# Designing an antibody around a helical glutamate of endoribonuclease L-PSP

A glutamate stuck out from a helix in the middle of this site, with a tyrosine, two leucines and a phenylalanine from the starting antibody gathered around it. The target was endoribonuclease L-PSP from Rhizorhabdus wittichii, and the binder was an antibody Fv.

Target sequence: MISGPGVALENPAGVHAPAGQYSHVATVAAGSELIYFAGQVGARADGELEHGFEAQVRRTFENLFALLEAKGLSPANLVRLNYYLTAVDQAGELRRIRRDYLPDPAPATTALVVQLLDPAWLFEMDAVAVRPLA

Starting design: VH: DVQLQESGPGLVKPSQSLSLTCSVTGYPTPGYYTLSWIRQFPGNKLEWMGYIRTLGDIFFNPSLKSRFSITRDTSKNQFFLKLNSVTTEDTATYYCTRLELLYEFKEFWGQGTSVTVSS VL: DIQLTQTTSSLSASLGDRVTISCRASQDIKLNLNWYQQKPDGTVKLLIYYTSNLQSGVPSRFTASGSGRDYSLAISNLEQEDIATYFCQQTPSLPWTFGGGTKLEIK

Predicted complex (target, then binder):
Amino acid sequence: MISGPGVALENPAGVHAPAGQYSHVATVAAGSELIYFAGQVGARADGELEHGFEAQVRRTFENLFALLEAKGLSPANLVRLNYYLTAVDQAGELRRIRRDYLPDPAPATTALVVQLLDPAWLFEMDAVAVRPLA
Amino acid sequence: DVQLQESGPGLVKPSQSLSLTCSVTGYPTPGYYTLSWIRQFPGNKLEWMGYIRTLGDIFFNPSLKSRFSITRDTSKNQFFLKLNSVTTEDTATYYCTRLELLYEFKEFWGQGTSVTVSS
Amino acid sequence: DIQLTQTTSSLSASLGDRVTISCRASQDIKLNLNWYQQKPDGTVKLLIYYTSNLQSGVPSRFTASGSGRDYSLAISNLEQEDIATYFCQQTPSLPWTFGGGTKLEIK
Repeated sequence: MISGPGVALENPAGVHAPAGQYSHVATVAAGSELIYFAGQVGARADGELEHGFEAQVRRTFENLFALLEAKGLSPANLVRLNYYLTAVDQAGELRRIRRDYLPDPAPATTALVVQLLDPAWLFEMDAVAVRPLA
Repeated sequence: DVQLQESGPGLVKPSQSLSLTCSVTGYPTPGYYTLSWIRQFPGNKLEWMGYIRTLGDIFFNPSLKSRFSITRDTSKNQFFLKLNSVTTEDTATYYCTRLELLYEFKEFWGQGTSVTVSS
Repeated sequence: DIQLTQTTSSLSASLGDRVTISCRASQDIKLNLNWYQQKPDGTVKLLIYYTSNLQSGVPSRFTASGSGRDYSLAISNLEQEDIATYFCQQTPSLPWTFGGGTKLEIK
């Protein structure tokens, strides 16, 4: 069942409850437009990188949300997020920060620890959103 | 729900600076938002002046050149317009706006404040 | 700068009518067009964003469509509260620009 923002977010019975702010399943109606966003990092509009993990995460969300705004979408249209961390001990801080940016229910999500292309990047995120049928 | 209210002087002399305050009250959402100034000239023409994003990025209408600035005080939920070296061509009604995205694409407008620039 | 032209500066209609207001951009704006309503007392609200999406709280008798350079707002079953001036706006191309407005009067 798809309503409102074009994505149905759910946690089916028989699978453990999500450990945080995300949904196990995101379903998009046939015929909806999918919008893929390139990975965002904590860089300001002038290209300068924010200092420190929290500042980079908040800037990363702001950059994604500026792209959502440009497409006439909101975070309620998010289908999928991927978080790319550089250390395991960043996970708790990310969970705290994302409460300011994500609606309830929140999109299907994966978080990983990886080596990013620039060592100064402490966080990267990519996303998929949906534009519901008119 | 969110309310915006513009405040400031209704009359400013040419060559002086115009300063306006927008106060945001109610229950604004956290996270990403944008704050804008828009003005309407006599004869109804609307002009976007500029905006500031949550983390401080600012974008201006080039027609205002270096005369326009936008700042904010997040602890008071206020943001500000300053327009230097005003002329009678800056006579307008000034509106502030706030776009919120957390739950839906929702834009709030103040009621507008009339500013006359004259000797 | 992208110019938006609303060729009809005012129109008059009866309660219950359907009207259409047009907006033409100086170039393809790829669906990046909003519609605003300004009441006679000066209050302004966003009606439609990104060509056709109604902001919450906007009556369903408002609809909008368009593509490329050509966009329109339609109002069905006109009510007294619809007396207003209607503006189109393009984003995100800076500077953001507005059309000249179409004033709707109900006779």

Every structure and effect here was computed by predicting complexes and comparing their interfaces, and none was measured. Numbering runs sequentially along each chain and follows no antibody scheme.

That glutamate was target E69. To one side, CDR-H2 met the target's charged R58, R59 and E62. To the other, the light chain covered target K71 and G72, while CDR-H3 reached across to target Y101, L102 and P103.

## Round 1: heavy-chain L99F

The heavy-chain L99F variant was predicted to bind about as well as the starting design. This CDR-H3 leucine rested against target E69, and phenylalanine did the same. Heavy-chain R53 picked up target E62 while heavy-chain L102 let go of target P103, so the bigger ring seemed to bring no net benefit. Leucine stayed.

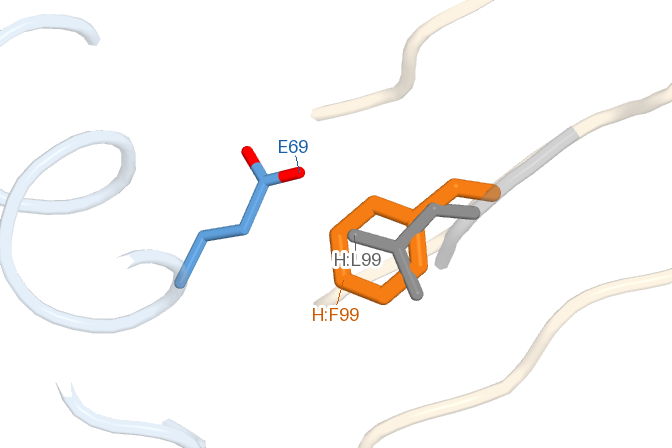
Heavy-chain L99F beside target E69, with the old side chain in gray, the new one in orange and the target in blue. The close-ups each come from a single predicted structure, whose polar contacts are dashed; the text follows the consensus of the predictions, so the two can differ.

## Round 2: heavy-chain T54H

Heavy-chain T54H was expected to strengthen the complex. Threonine at this CDR-H2 position only grazed target E62, whereas histidine lay against it and formed a hydrogen bond. Heavy-chain R53 also gained a salt bridge to target E69, and heavy-chain P30 met target D100. Giving the E62 carboxylate a polar partner plausibly helped, and H54 entered the working design.

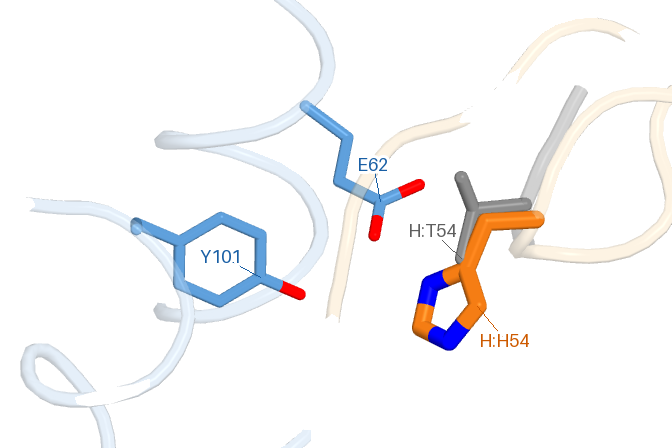
Heavy-chain T54H with target E62 and Y101.

## Round 3: heavy-chain L55G and L101I

Per the model, heavy-chain L55G with L101I probably lowered affinity relative to the working design. In CDR-H2, L55 had lain across target R58, R59 and E62, whose charged tips sit on hydrocarbon stems that a leucine can cover. Glycine offered only backbone hydrogen bonds. In CDR-H3, isoleucine kept target E69 and P75 and made a backbone hydrogen bond to S74, but traded F65 for L68. Either loss of packing could have been responsible, and neither swap was kept.

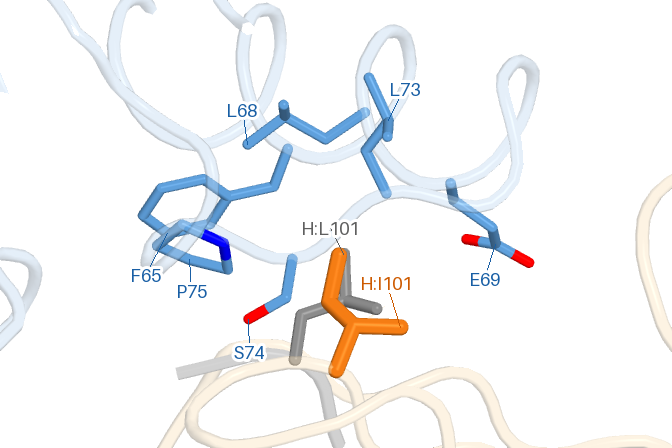
Heavy-chain L101I among target F65, L68, E69, S74 and P75.

## Round 4: heavy-chain L101R and light-chain Y49R

Heavy-chain L101R with light-chain Y49R was expected to lower affinity sharply. The leucine had touched target F65, E69, S74 and P75, while arginine held only E69, now with a salt bridge. In the light-chain framework, arginine replaced the tyrosine's packing against target G72 with a hydrogen bond to its backbone. The new polar bonds apparently did not repay the lost surface contact, though the two effects could not be separated. Both swaps were dropped.

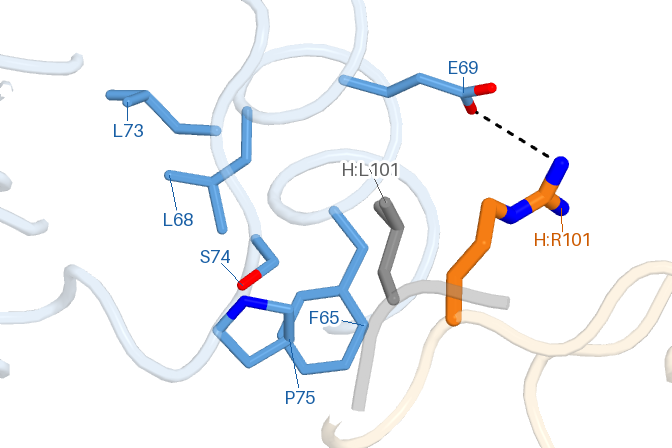
Heavy-chain L101R with target F65, E69, S74 and P75.

## Round 5: heavy-chain G31L

The heavy-chain G31L variant was predicted to be a much weaker binder than the working design. This CDR-H1 glycine sat just within reach of target E62, D100 and Y101. With leucine, the model could not place the antibody reliably, leaving no new contacts to interpret. Perhaps there was no room for a side chain, or the loop needed glycine's backbone freedom. Glycine was retained.

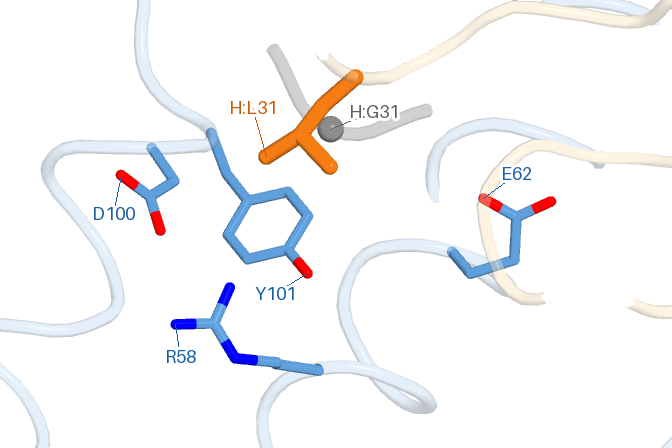
Heavy-chain G31L near target R58, E62, D100 and Y101.

## Round 6: heavy-chain Y32L and H54Y

Heavy-chain Y32L with H54Y was expected to weaken the complex severely, and no trustworthy binding geometry emerged. Y32 in CDR-H1 had spread its ring over target E62, F65 and A66 and hydrogen-bonded to E69, while heavy-chain H54 had bonded to E62. Leucine lacks that ring and hydroxyl, and tyrosine may have been too bulky at 54. The blame could not be divided, and the pair was discarded.

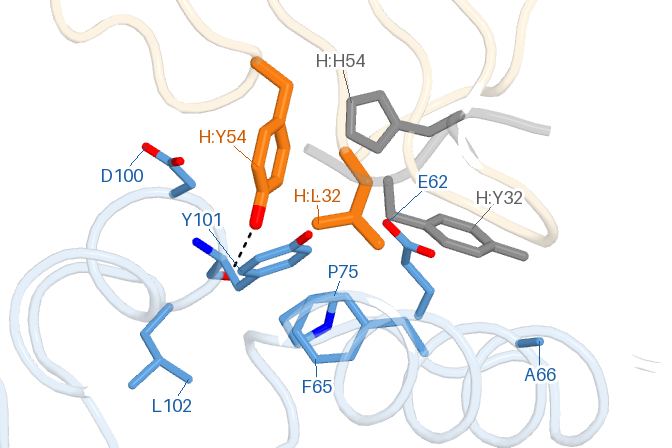
Heavy-chain Y32L and H54Y with target E62, F65, A66 and Y101.

## Round 7: light-chain Y49G

Per the model, light-chain Y49G probably cut affinity by a wide margin. The tyrosine had covered target G72, and glycine made no consistent contact. Neighboring light-chain Y50 also lost G72, and heavy-chain P30 lost target D100. A glycine in a target loop exposes backbone for a flat ring to lie on, which may be why this framework tyrosine mattered. Y49 stayed.

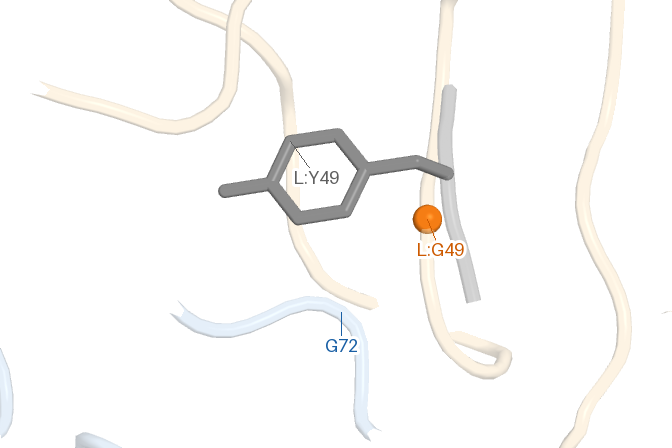
Light-chain Y49G opposite target G72.

## Round 8: light-chain Y49K

Light-chain Y49K was expected to lower affinity steeply. Lysine still reached target G72, but light-chain Y50 lost its hydrogen bond to target K71, and heavy-chain L102 came away from target L102. Simply touching G72 seemed insufficient, and the ring may also have braced its neighbor. The working design was unchanged.

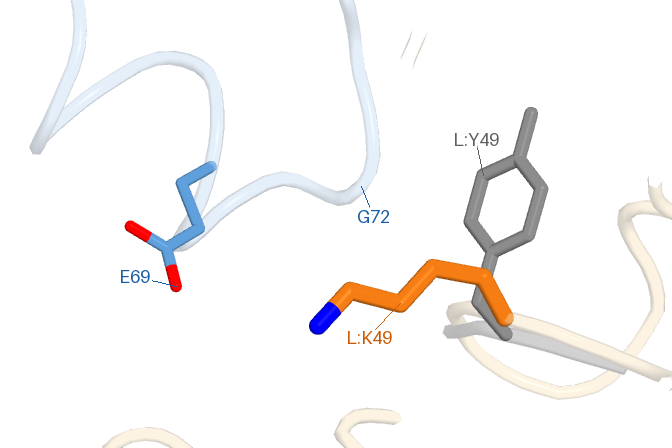
Light-chain Y49K with target E69 and G72.

## Round 9: heavy-chain L101F

The heavy-chain L101F variant was modelled as a far weaker binder. Phenylalanine met the same target residues as leucine: F65, E69, S74 and P75. Heavy-chain L102 and Y103 even gained contacts. However, heavy-chain H54 lost its hydrogen bond to target E62, and heavy-chain Y32 and L99 lost target A66 and E69, respectively. The larger ring may have pried the rest of the interface out of position, and leucine was kept.

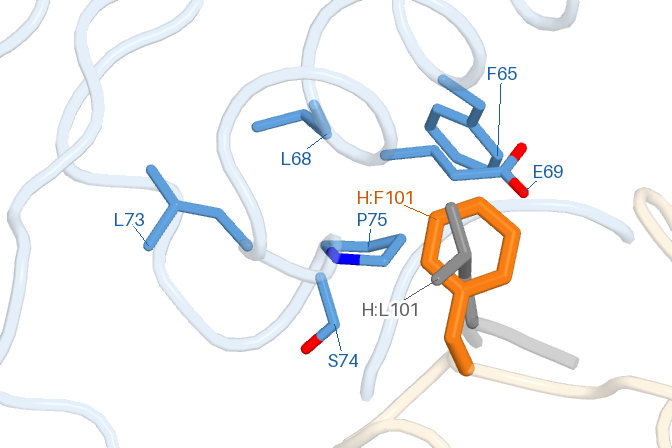
Heavy-chain L101F among target F65, E69, S74 and P75.

## Round 10: heavy-chain L102K

Heavy-chain L102K was expected to strengthen the complex. This CDR-H3 leucine had leaned on target Y101, L102 and P103. Lysine ran along target D100, Y101 and P103 and hydrogen-bonded to the backbone of target R99, while heavy-chain Y32 gained target Y101. A target helix ends here, and the free carbonyls at a helix's C-terminus suit an amino group, which likely explains the gain. K102 was carried forward alongside H54.

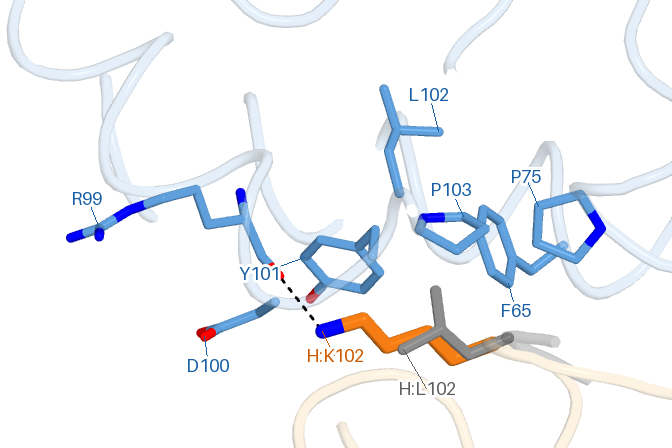
Heavy-chain L102K with target R99, D100, Y101, L102 and P103.

## Round 11: heavy-chain T34I

Per the model, heavy-chain T34I probably lowered affinity. In the working design, this CDR-H1 threonine hydrogen-bonded to target E69, which isoleucine only brushed. Heavy-chain Y32 and H54 also lost packing against target Y101 and E62, respectively. Replacing a hydroxyl with hydrocarbon beside a carboxylate was a plausible cost, and threonine remained.

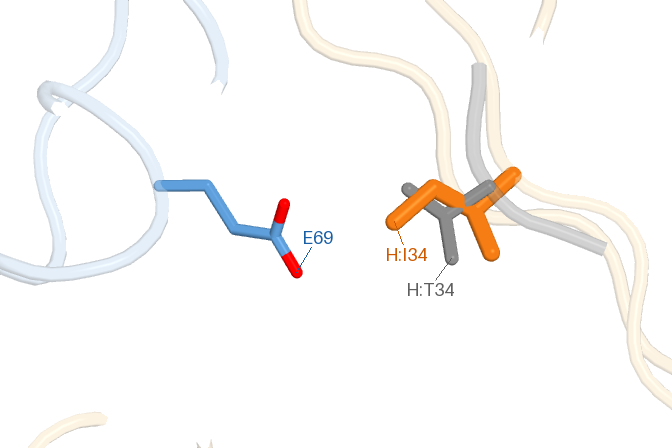
Heavy-chain T34I next to target E69.

## Round 12: heavy-chain G31M and L55Y

Heavy-chain G31M with L55Y was expected to lower affinity drastically, and the model found no dependable arrangement for the complex. The pair added bulk both at the glycine near target D100 and Y101 and at the leucine spanning target R58, R59 and E62. Round 5 made position 31 a reasonable suspect, but L55Y was never tested alone. Neither swap survived.

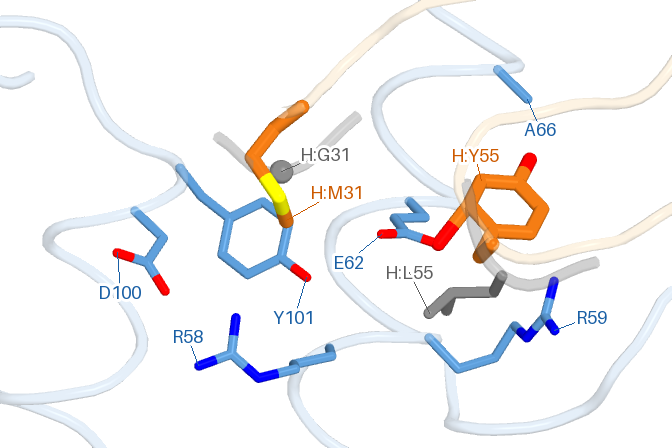
Heavy-chain L55Y and G31M with target R58, R59, E62, D100 and Y101.

## Round 13: heavy-chain E104N

The heavy-chain E104N variant was predicted to be a weaker binder than the working design. Glutamate and asparagine each made only glancing contact with target S74 from this CDR-H3 position, so the contacts did not explain the result. Glutamate stayed.

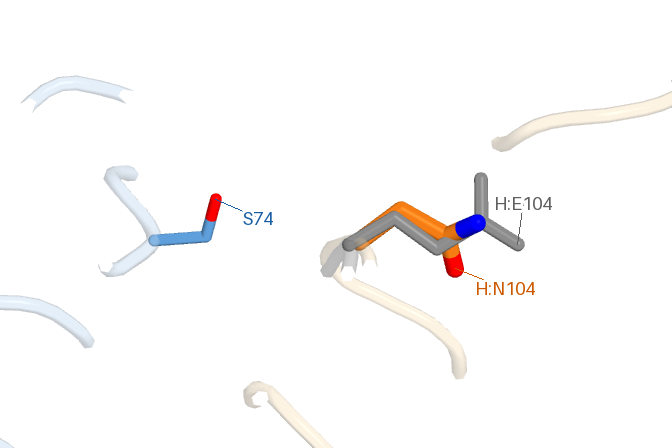
Heavy-chain E104N near target S74.

## Round 14: heavy-chain F105L

Heavy-chain F105L was expected to weaken the complex. The CDR-H3 phenylalanine had bridged target E69 and G72, whereas leucine merely skimmed S74. Hydrogen bonds from heavy-chain T34 to target E69 and from light-chain Y50 to target K71 disappeared, although light-chain N53 gained one to the G72 backbone. Leucine was probably too small to span the gap, and it was not adopted.

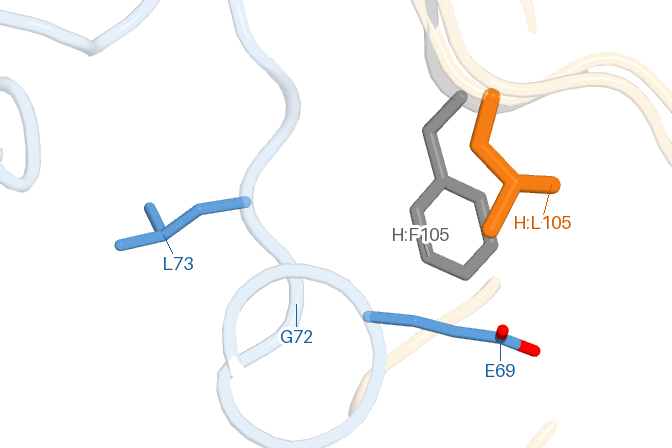
Heavy-chain F105L with target E69, G72 and L73.

## Round 15: heavy-chain K102S

Per the model, heavy-chain K102S probably reduced affinity. Serine gave up lysine's bond to the target R99 backbone and its packing along D100, Y101 and P103, and hardly reached target P75. Heavy-chain Y103 found new contacts with target S74 and A76, apparently without making up the difference. Polarity without length seemed inadequate here, and lysine was retained.

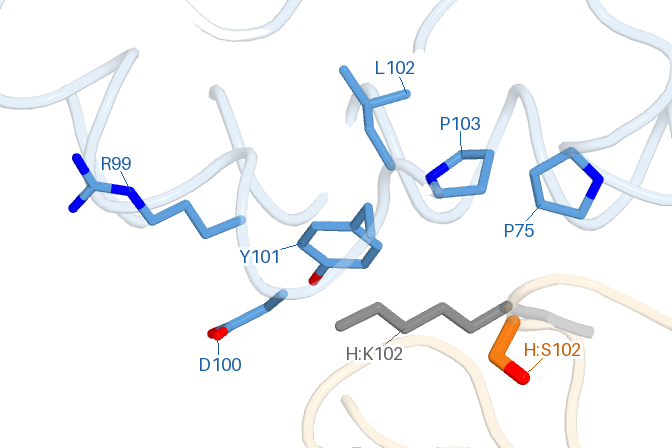
Heavy-chain K102S with target P75, R99, D100, Y101 and P103.

## Round 16: light-chain W96R

Light-chain W96R was expected to leave affinity roughly intact. The CDR-L3 tryptophan scarcely met target E69, while arginine formed a salt bridge with it. At the same time, E69 lost its hydrogen bond from heavy-chain T34 and its salt bridge with heavy-chain R53. The carboxylate appeared simply to have changed partners, and the working design kept tryptophan.

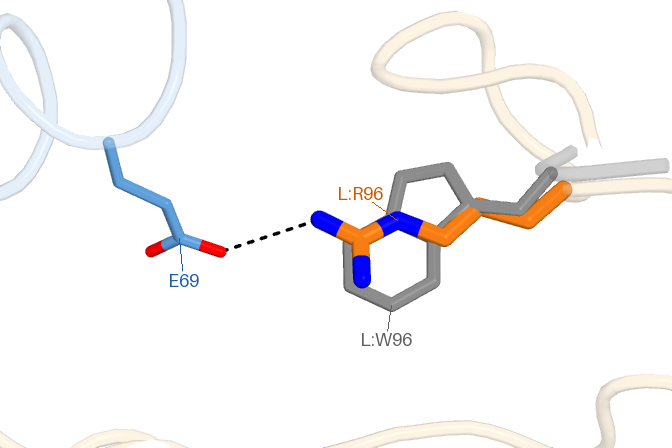
Light-chain W96R beside target E69.

## Round 17: heavy-chain H54S and F105Y

The variant with heavy-chain H54S and F105Y was predicted to be a stronger binder than the working design. Serine kept the hydrogen bond to target E62 without histidine's packing, and tyrosine covered target E69 and G72 as phenylalanine had. Heavy-chain T34 lost its bond to E69, and heavy-chain D57 came close to the like-charged E62, so the contacts offered no clear reason for the gain. Neither swap could be credited alone, and both were kept.

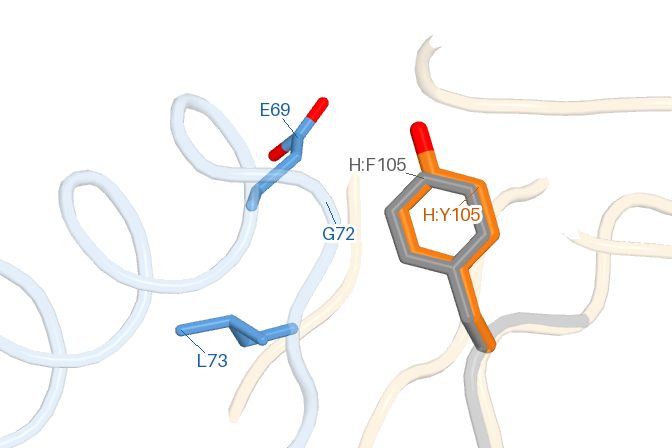
Heavy-chain F105Y with target E69, G72 and L73.

## The resulting design

The best design came from round 17 and differed from the start by heavy-chain T54S, L102K and F105Y. Its interface was modelled with confidence, and its predicted binding was far better than the starting design's.

Final design: VH: DVQLQESGPGLVKPSQSLSLTCSVTGYPTPGYYTLSWIRQFPGNKLEWMGYIRSLGDIFFNPSLKSRFSITRDTSKNQFFLKLNSVTTEDTATYYCTRLELKYEYKEFWGQGTSVTVSS VL: DIQLTQTTSSLSASLGDRVTISCRASQDIKLNLNWYQQKPDGTVKLLIYYTSNLQSGVPSRFTASGSGRDYSLAISNLEQEDIATYFCQQTPSLPWTFGGGTKLEIK

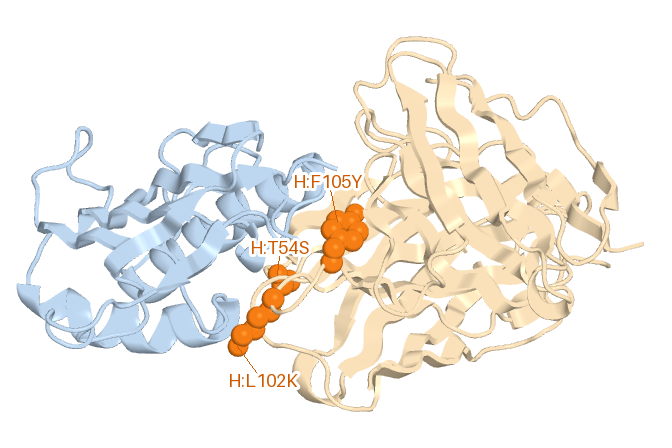
The whole final complex, with the target in pale blue, the binder in pale orange and the side chains that differ from the start as orange spheres.

## What this target wanted from a binder

Along the target helix carrying E62, F65 and E69, the predictions favored close packing combined with hydrogen bonds to the carboxylates. In the heavy chain, that meant tyrosine at 32, leucine at 101, threonine over isoleucine at 34, and a donor to E62 at 54, either histidine or, alongside Y105, serine. Heavy-chain L55 covered target R58 and R59, and heavy-chain D57 paired with R59, though neither was tested in isolation.

Around target G72, the predictions favored aromatic rings at heavy-chain 105 and light-chain 49, with light-chain Y50 bonding to target K71. At the helix end near target R99, they favored lysine at heavy-chain 102, long enough to lie along the surface and still donate a hydrogen bond to the backbone.

The models argued against adding bulk at heavy-chain G31 or L101, shrinking heavy-chain 102 or 105, removing the ring at light-chain 49, and turning heavy-chain E104 into asparagine. Neither variant that introduced an arginine to pair with target E69 improved predicted binding, so a new salt bridge had to be weighed against the contacts it displaced.